# Side-chain changes in a nanobody against an Escherichia coli tail fiber assembly protein

The target is a tail fiber assembly protein from Escherichia coli: SDRQRAAELEVARQQRQQRVKQAMASVDLINLKLRAGRSLKPEETAKLNAVLDYIDELNALDISKAPEISWPEAPLALAG

The starting nanobody, numbered sequentially like the target, is: EVQLVESGGGLVQAGGSLRLSCVASGINLKTKVLAWYRQPPGNERDWVATIVRSMLYYADSVKGRFTVSRDNAKNTLYLQMNSLEPEDTATYYCWDENNKIWGQGTLVTVSS

Folding the sequences together gives this model.
């Protein structure tokens, strides 16, 4: 039904949002440096790039296939 | 072959507005950590603003007056400068943090 379809899409949107939120949290210190206008170390730039690529992948995902969604794997950088 | 080219600088009276452009070639700006810097005459380059995706960061001296944005279709970074003051006089540079590349700069002169 249209209501069940809408609910499935909303759950998928929330799941994407949560994954994006977790990815952003992993770079909180880098974000603080950017707010202060500070330069990033090469490893910080690499981590930021990996996290941002993952976020781009999440946001480009076709969620119209909900609930059958193949979520991309989080980069190892999130674990640090 | 990777280039950043700034344009849009010029002479403007205090209180006025100006929009700077930074056109990229050889790279895609969509995923980059991009910034504007400015170098006042006889001084060092100072950070102005940074954009990363939808995240925007500003130096305290320009908050509320300047807006950084990006047009991915045109591969162009913008700096909208409003309520300009003589202290904003500088050569403005765009910067790609990922590739460590500067543009050549565009001069902005704000007269009183």
């Amino acid at each position: 039904s249209d209501r069940q379809r809408a609910a499935e899409l909303e759950v998928a949107r929330q799941q994407r949002q949560q994954r994006v939120k977790q990815a952003m949290a992993s770079v909180d210190l880098i974000n603080l440096k950017l707010r202060a206008g500070r330069s990033l170390k090469p490893e910080e730039t690499a981590k930021l790039n990996a996290v941002l690529d993952y976020i781009d992948e999440l946001n480009a995902l076709d969620i119209s296939k909900a609930p059958e969604i193949s979520w991309p794997e989080a980069p190892l950088a999130l674990a640090g | 072959e990777v280039q950043l080219v700034e344009s849009g600088g010029g002479l403007v009276q205090a209180g006025g507005s100006l929009r700077l452009s930074c056109v990229a070639s050889g790279i895609n700006l969509k995923t980059k950590v991009l910034a504007w810097y400015r170098q006042p005459p006889g001084n060092e380059r100072d950070w102005v603003a940074t954009i990363v995706r939808s995240m925007l960061y500003y130096a305290d001296s320009v908050k509320g007056r300047f807006t950084v944005s990006r047009d991915n279709a045109k591969n162009t970074l913008y700096l909208q400068m409003n309520s300009l003051e003589p202290e904003d006089t500088a050569t403005y540079y765009c910067w790609d943090e990922n590739n460590k590349i500067w543009g050549q700069g565009t001069l902005v002169t704000v007269s009183s």

All structures and binding outcomes described here are computed predictions, not measurements.

## E97D

The E97D change, in CDR3, is predicted to boost binding greatly. Glu97 hydrogen-bonds to the backbone of target Leu40, in a loop. Asp97 keeps that bond and also hydrogen-bonds to and rests against target Ser39, suggesting that the shorter side chain fits this loop better.

Elsewhere, binder Val52 now meets target Leu48. Binder Arg53 and the backbone of binder Thr31 gain hydrogen bonds to target Asn49, while Arg53 loses its bond to the target's Leu52 backbone. This variant becomes the template, the design on which further changes are made.

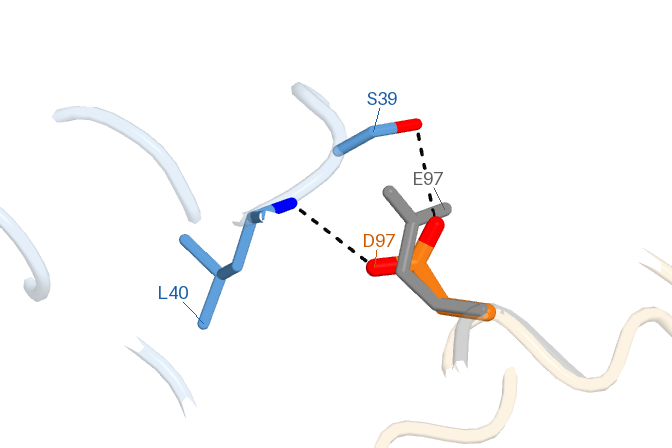
E97D, with the old side chain in gray, the new one in orange, and target Ser39 and Leu40 in blue. In every panel, a dashed line is a polar contact in that particular model; the description keeps to bonds found in a majority of the models.

## D97P

D97P is predicted to diminish binding sharply, and the variant cannot be placed reliably on the target. Proline has no polar side chain to replace the bonds from Asp97 to target Ser39 and Leu40, and its ring may also distort CDR3. Asp97 stays.

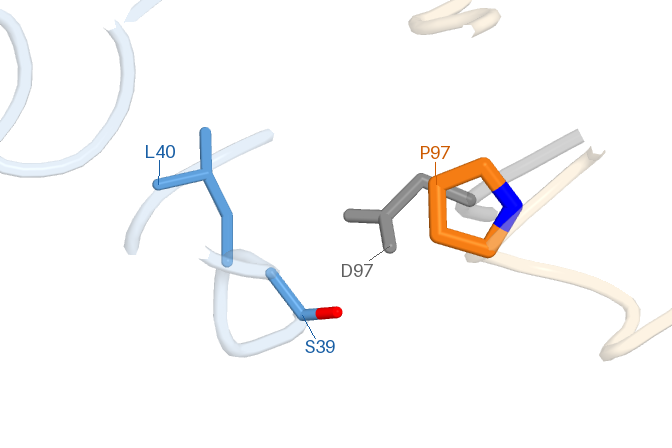
D97P overlaid on the template's pose, beside target Ser39 and Leu40.

## V33I, V52N and D97E

Together, V33I, V52N and D97E are predicted to diminish binding severely, leaving no dependable model of the complex. In the template, Val33 in CDR1 grazes target Leu34, Leu40 and Thr45, and Val52 in CDR2 lies against target Leu48. Restoring Glu97 reverses a favorable change, and a polar Asn52 is probably a poor partner for leucine, but the effects cannot be separated. None is kept.

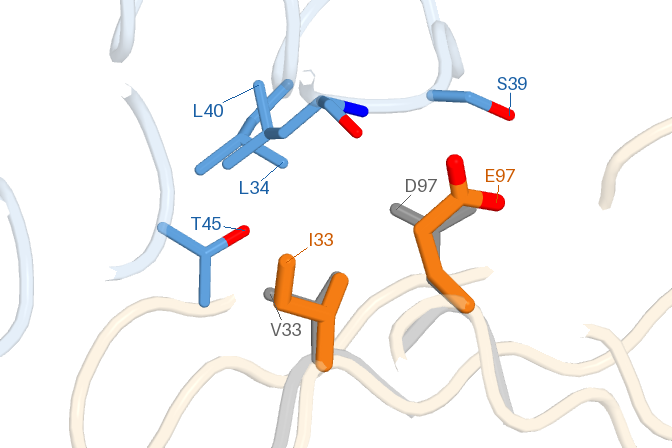
D97E and V33I overlaid on the template's pose, near target Leu34, Ser39, Leu40 and Thr45.

## Y57S and D97W

A large predicted drop in binding follows Y57S with D97W, and the binding mode becomes uncertain. Tyr57, in CDR2, hydrogen-bonds to target Asn31 and lies against Leu34 and Arg35 of the same helix. Serine is probably too short to do this, while tryptophan puts a bulky ring where Asp97 engages the target loop. Either could be responsible, and both are discarded.

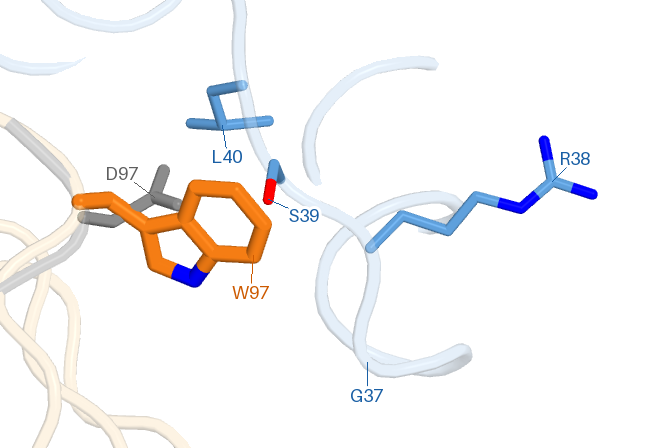
D97W overlaid on the template's pose, beside target Gly37, Arg38, Ser39 and Leu40.

## T31Q

T31Q, in CDR1, leaves predicted binding about the same. Both threonine and glutamine hydrogen-bond to target Asn49 through their backbone, which plausibly explains why the side chain can be exchanged. The template retains Thr31.

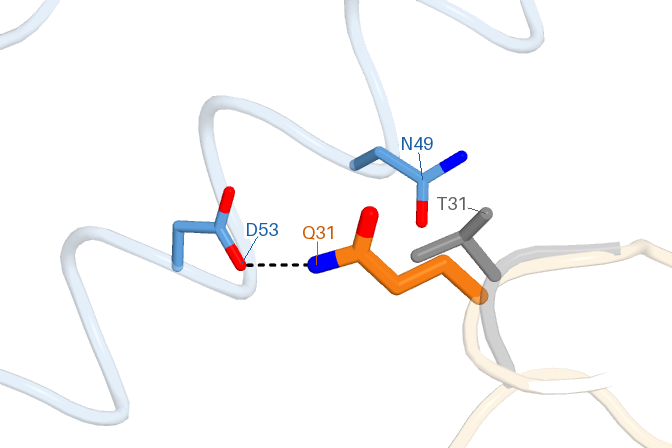
T31Q with target Asn49 and Asp53.

## Y57W

Y57W is predicted to diminish binding markedly, with no trustworthy placement of the nanobody. Tryptophan is aromatic too, but it is wider and lacks the hydroxyl. It may be unable to bond to target Asn31 while fitting against Leu34 and Arg35 as tyrosine does. Tyr57 remains.

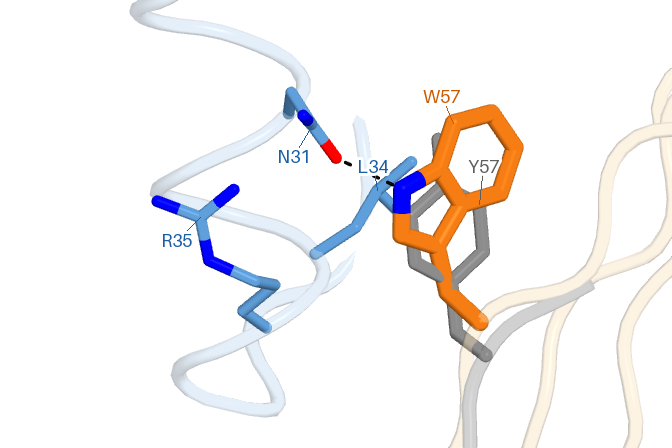
Y57W with target Asn31, Leu34 and Arg35.

## T31S and Y57W

Pairing T31S with Y57W is also predicted to diminish binding greatly, and the complex is again unresolved. Serine could in principle keep the backbone bond from Thr31 to target Asn49. Since Y57W alone has a similar outcome, it probably suffices to explain this one. Neither change is adopted.

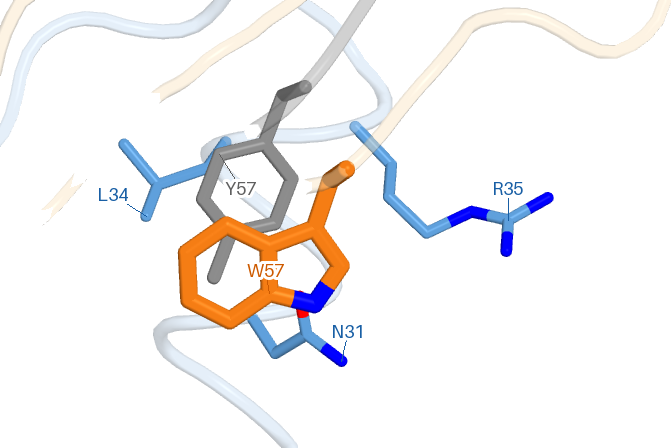
Y57W, in the variant that also carries T31S, with target Asn31, Leu34 and Arg35.

## Y57V

With Y57V, predicted binding falls steeply and no credible complex emerges. Valine is hydrophobic, but it offers neither the reach of tyrosine toward target Leu34 and Arg35 nor a polar group for target Asn31. Hydrophobicity alone appears insufficient here, and the template is unchanged.

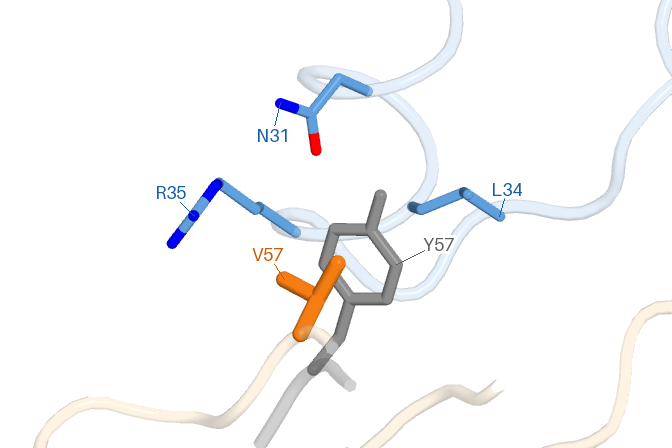
Y57V with target Asn31, Leu34 and Arg35.

## T50Y, R53H and K100D

The combination of T50Y, R53H and K100D is predicted to diminish binding drastically, and its position on the target is unclear. In the template, Thr50 in CDR2 brushes target Leu34, and Lys100 in CDR3 brushes target Ser39 and Leu40. Arg53, in CDR2, does much more: it hydrogen-bonds to target Asn49, leans on Leu52 and forms salt bridges with Asp53 and Asp56. A shorter, mostly neutral histidine is a plausible cause, although the added bulk at 50 or reversed charge at 100 may contribute. All are dropped.

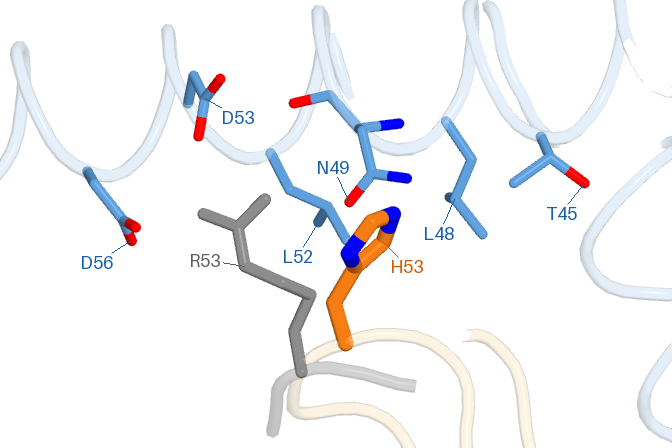
R53H overlaid on the template's pose, near target Asn49, Leu52, Asp53 and Asp56.

## T31N and M55L

T31N and M55L together are predicted to boost binding. Binder Asn31 preserves the backbone bond to target Asn49 and now nestles against that residue as well. In CDR2, Leu55 contacts target Leu52 as methionine does, perhaps with a less flexible hydrophobic fit. Neither change is tested alone, so the gain belongs to the pair, and both enter the template.

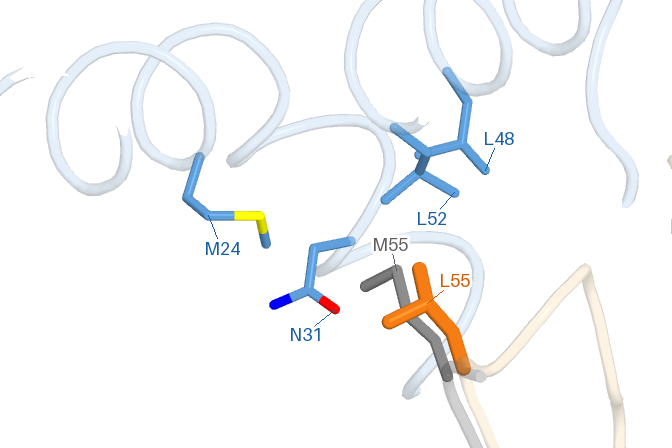
M55L with target Met24, Asn31, Leu48 and Leu52.

## V52I and N99A

No appreciable shift in binding is predicted for V52I with N99A. Isoleucine maintains the hydrophobic contact of valine with target Leu48, and position 99, in CDR3, has no persistent target contact as either asparagine or alanine. The template stays as it is.

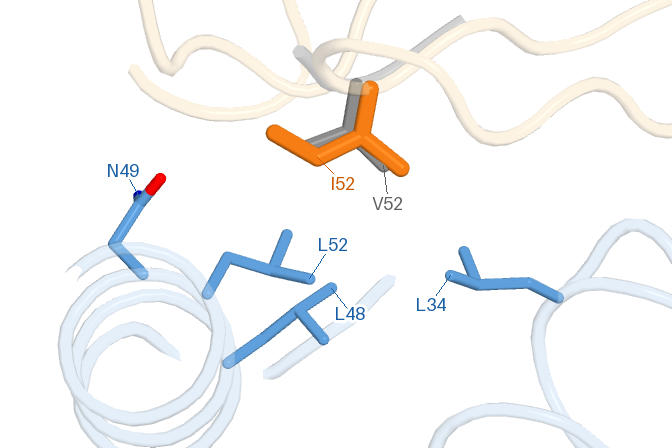
V52I with target Leu34, Leu48, Asn49 and Leu52.

## N31R and Y57R

N31R combined with Y57R is predicted to diminish binding. Binder Arg31 keeps the contacts with target Asn49 and adds a salt bridge to target Asp53. Arg57 reproduces the tyrosine's contacts with target Asn31, Leu34 and Arg35, but brings a positive charge close to that of Arg35. Repulsion there may outweigh the new salt bridge, though neither change is isolated. The pair is set aside.

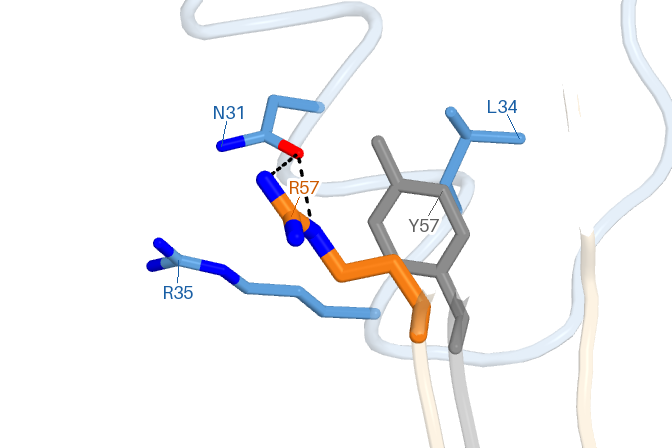
Y57R with target Asn31, Leu34 and Arg35.

## K32H, V52I and N98V

Binding is predicted to receive a boost from K32H, V52I and N98V. Their own contacts do not explain it: position 32 in CDR1 still has no lasting target partner, position 52 still meets target Leu48, and position 98 in CDR3 still only skims target Thr45. However, binder Lys100 gains a hydrogen bond to the backbone of target Leu40, which may reflect a small rearrangement of CDR3. No single change can be credited, and all three join the template.

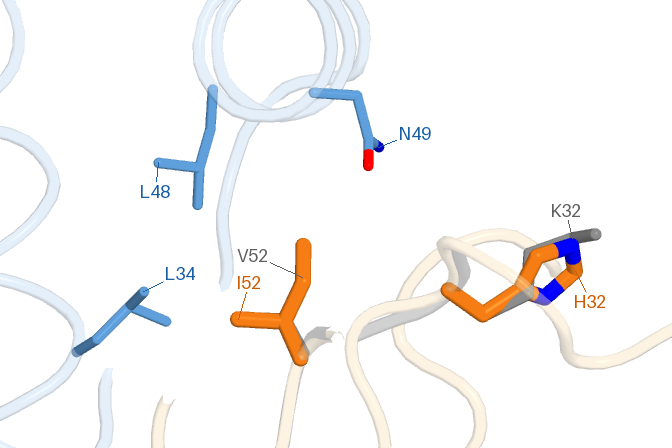
V52I and K32H with target Leu34, Leu48 and Asn49.

## L55T

L55T is predicted to diminish binding substantially, leaving the nanobody without a well-defined placement. Leucine, like methionine before it, reaches target Leu52 with a nonpolar side chain. Threonine is shorter and partly polar, and probably cannot sustain that contact. Leu55 is retained.

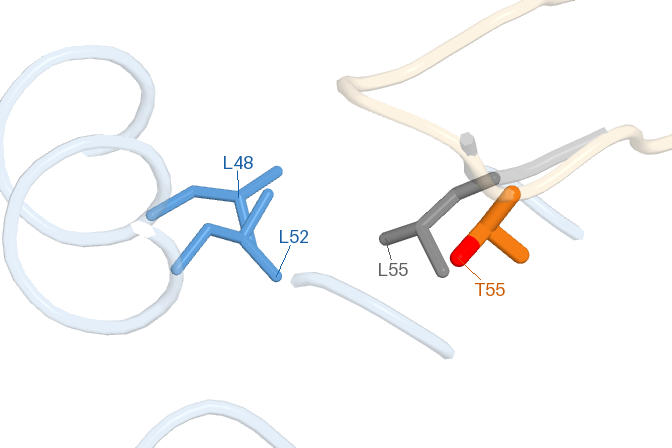
L55T overlaid on the template's pose, near target Leu48 and Leu52.

## N31L and D97N

Predicted binding is diminished by N31L with D97N. The contacts do not reveal why, since binder Leu31 keeps those with target Asn49 and Asn97 keeps those with target Ser39 and Leu40. A neutral amide may form weaker hydrogen bonds than a carboxylate, or leucine may suit its polar neighbor less well. Neither change is carried forward.

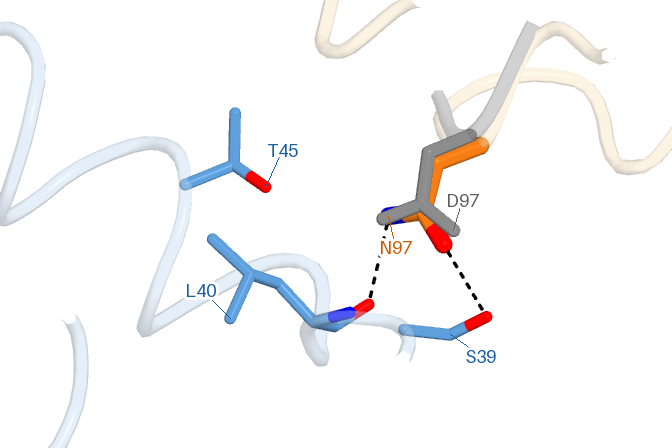
D97N with target Ser39, Leu40 and Thr45.

## R53Q

R53Q is predicted to diminish binding heavily, and no reliable arrangement of the complex is found. In the template, Arg53 bonds to both the side chain and backbone of target Asn49, lies along Leu52 and pairs with Asp53 and Asp56. Glutamine can hydrogen-bond but is shorter and uncharged, which suggests that polarity alone is not enough. Arg53 stays.

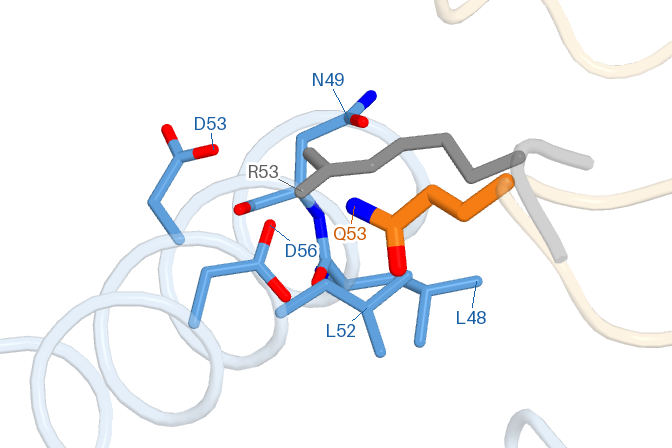
R53Q overlaid on the template's pose, near target Asn49, Leu52, Asp53 and Asp56.

## R53T

R53T likewise brings a large predicted loss of binding and an indeterminate complex. Threonine cannot form the salt bridges to target Asp53 and Asp56, and has little length to offer target Asn49 or Leu52. The result again points to a need for reach and positive charge, and the change is rejected.

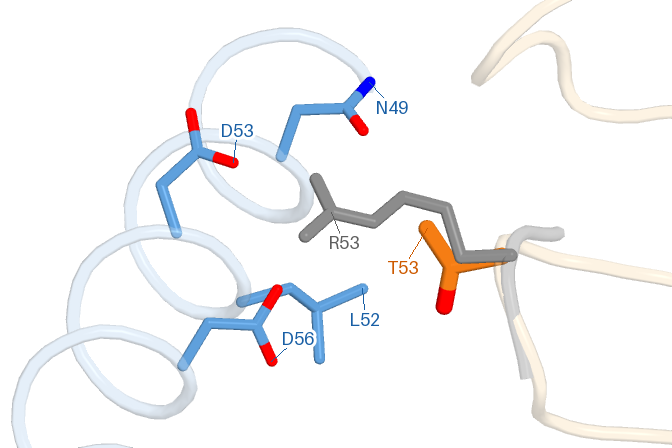
R53T overlaid on the template's pose, near target Asn49, Leu52, Asp53 and Asp56.

## The resulting design

The best design carries T31N, K32H, V52I, M55L, E97D and N98V. It is predicted to bind far better than the starting nanobody, and its interface is modelled with confidence.

Its sequence is: EVQLVESGGGLVQAGGSLRLSCVASGINLKNHVLAWYRQPPGNERDWVATIIRSLLYYADSVKGRFTVSRDNAKNTLYLQMNSLEPEDTATYYCWDDVNKIWGQGTLVTVSS

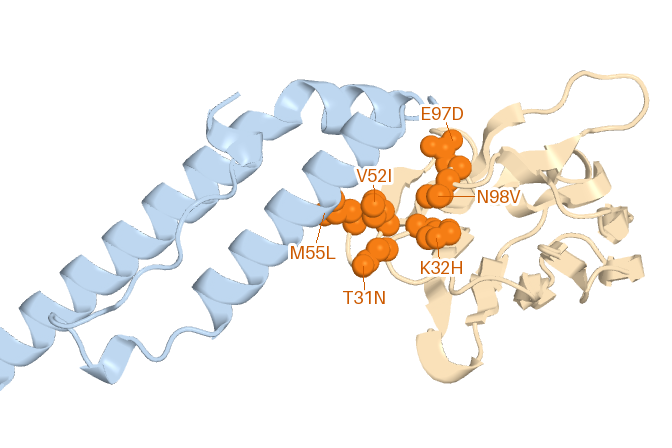
The whole final complex, with the target in pale blue, the binder in pale orange and the side chains that differ from the start as orange spheres.

## What the target wants from a binder

Along the target helix bearing Leu48 to Asp56, the predictions favor a long, positive side chain at binder position 53, where arginine pairs with target Asp53 and Asp56. Hydrophobic residues belong beside it: valine or isoleucine at 52 against target Leu48, and leucine at 55 against target Leu52. Binder position 31 bonds to target Asn49 through its backbone and tolerates some variation, with asparagine adding a close contact.

Against target Asn31, Leu34 and Arg35, the predictions favor tyrosine at 57, combining a flat ring with a hydroxyl, while framework Trp47 covers target Arg35, Ala36 and Gly37. At the loop containing target Ser39 and Leu40, they favor a short, acidic aspartate at 97, accompanied by the bond from binder Lys100 to the Leu40 backbone.

The changes to avoid are a shorter, neutral residue at 53, threonine at 55, tryptophan or valine at 57, and glutamate or proline at 97. A positive charge beside target Arg35 also appears unfavorable, although that evidence comes only from a combined change.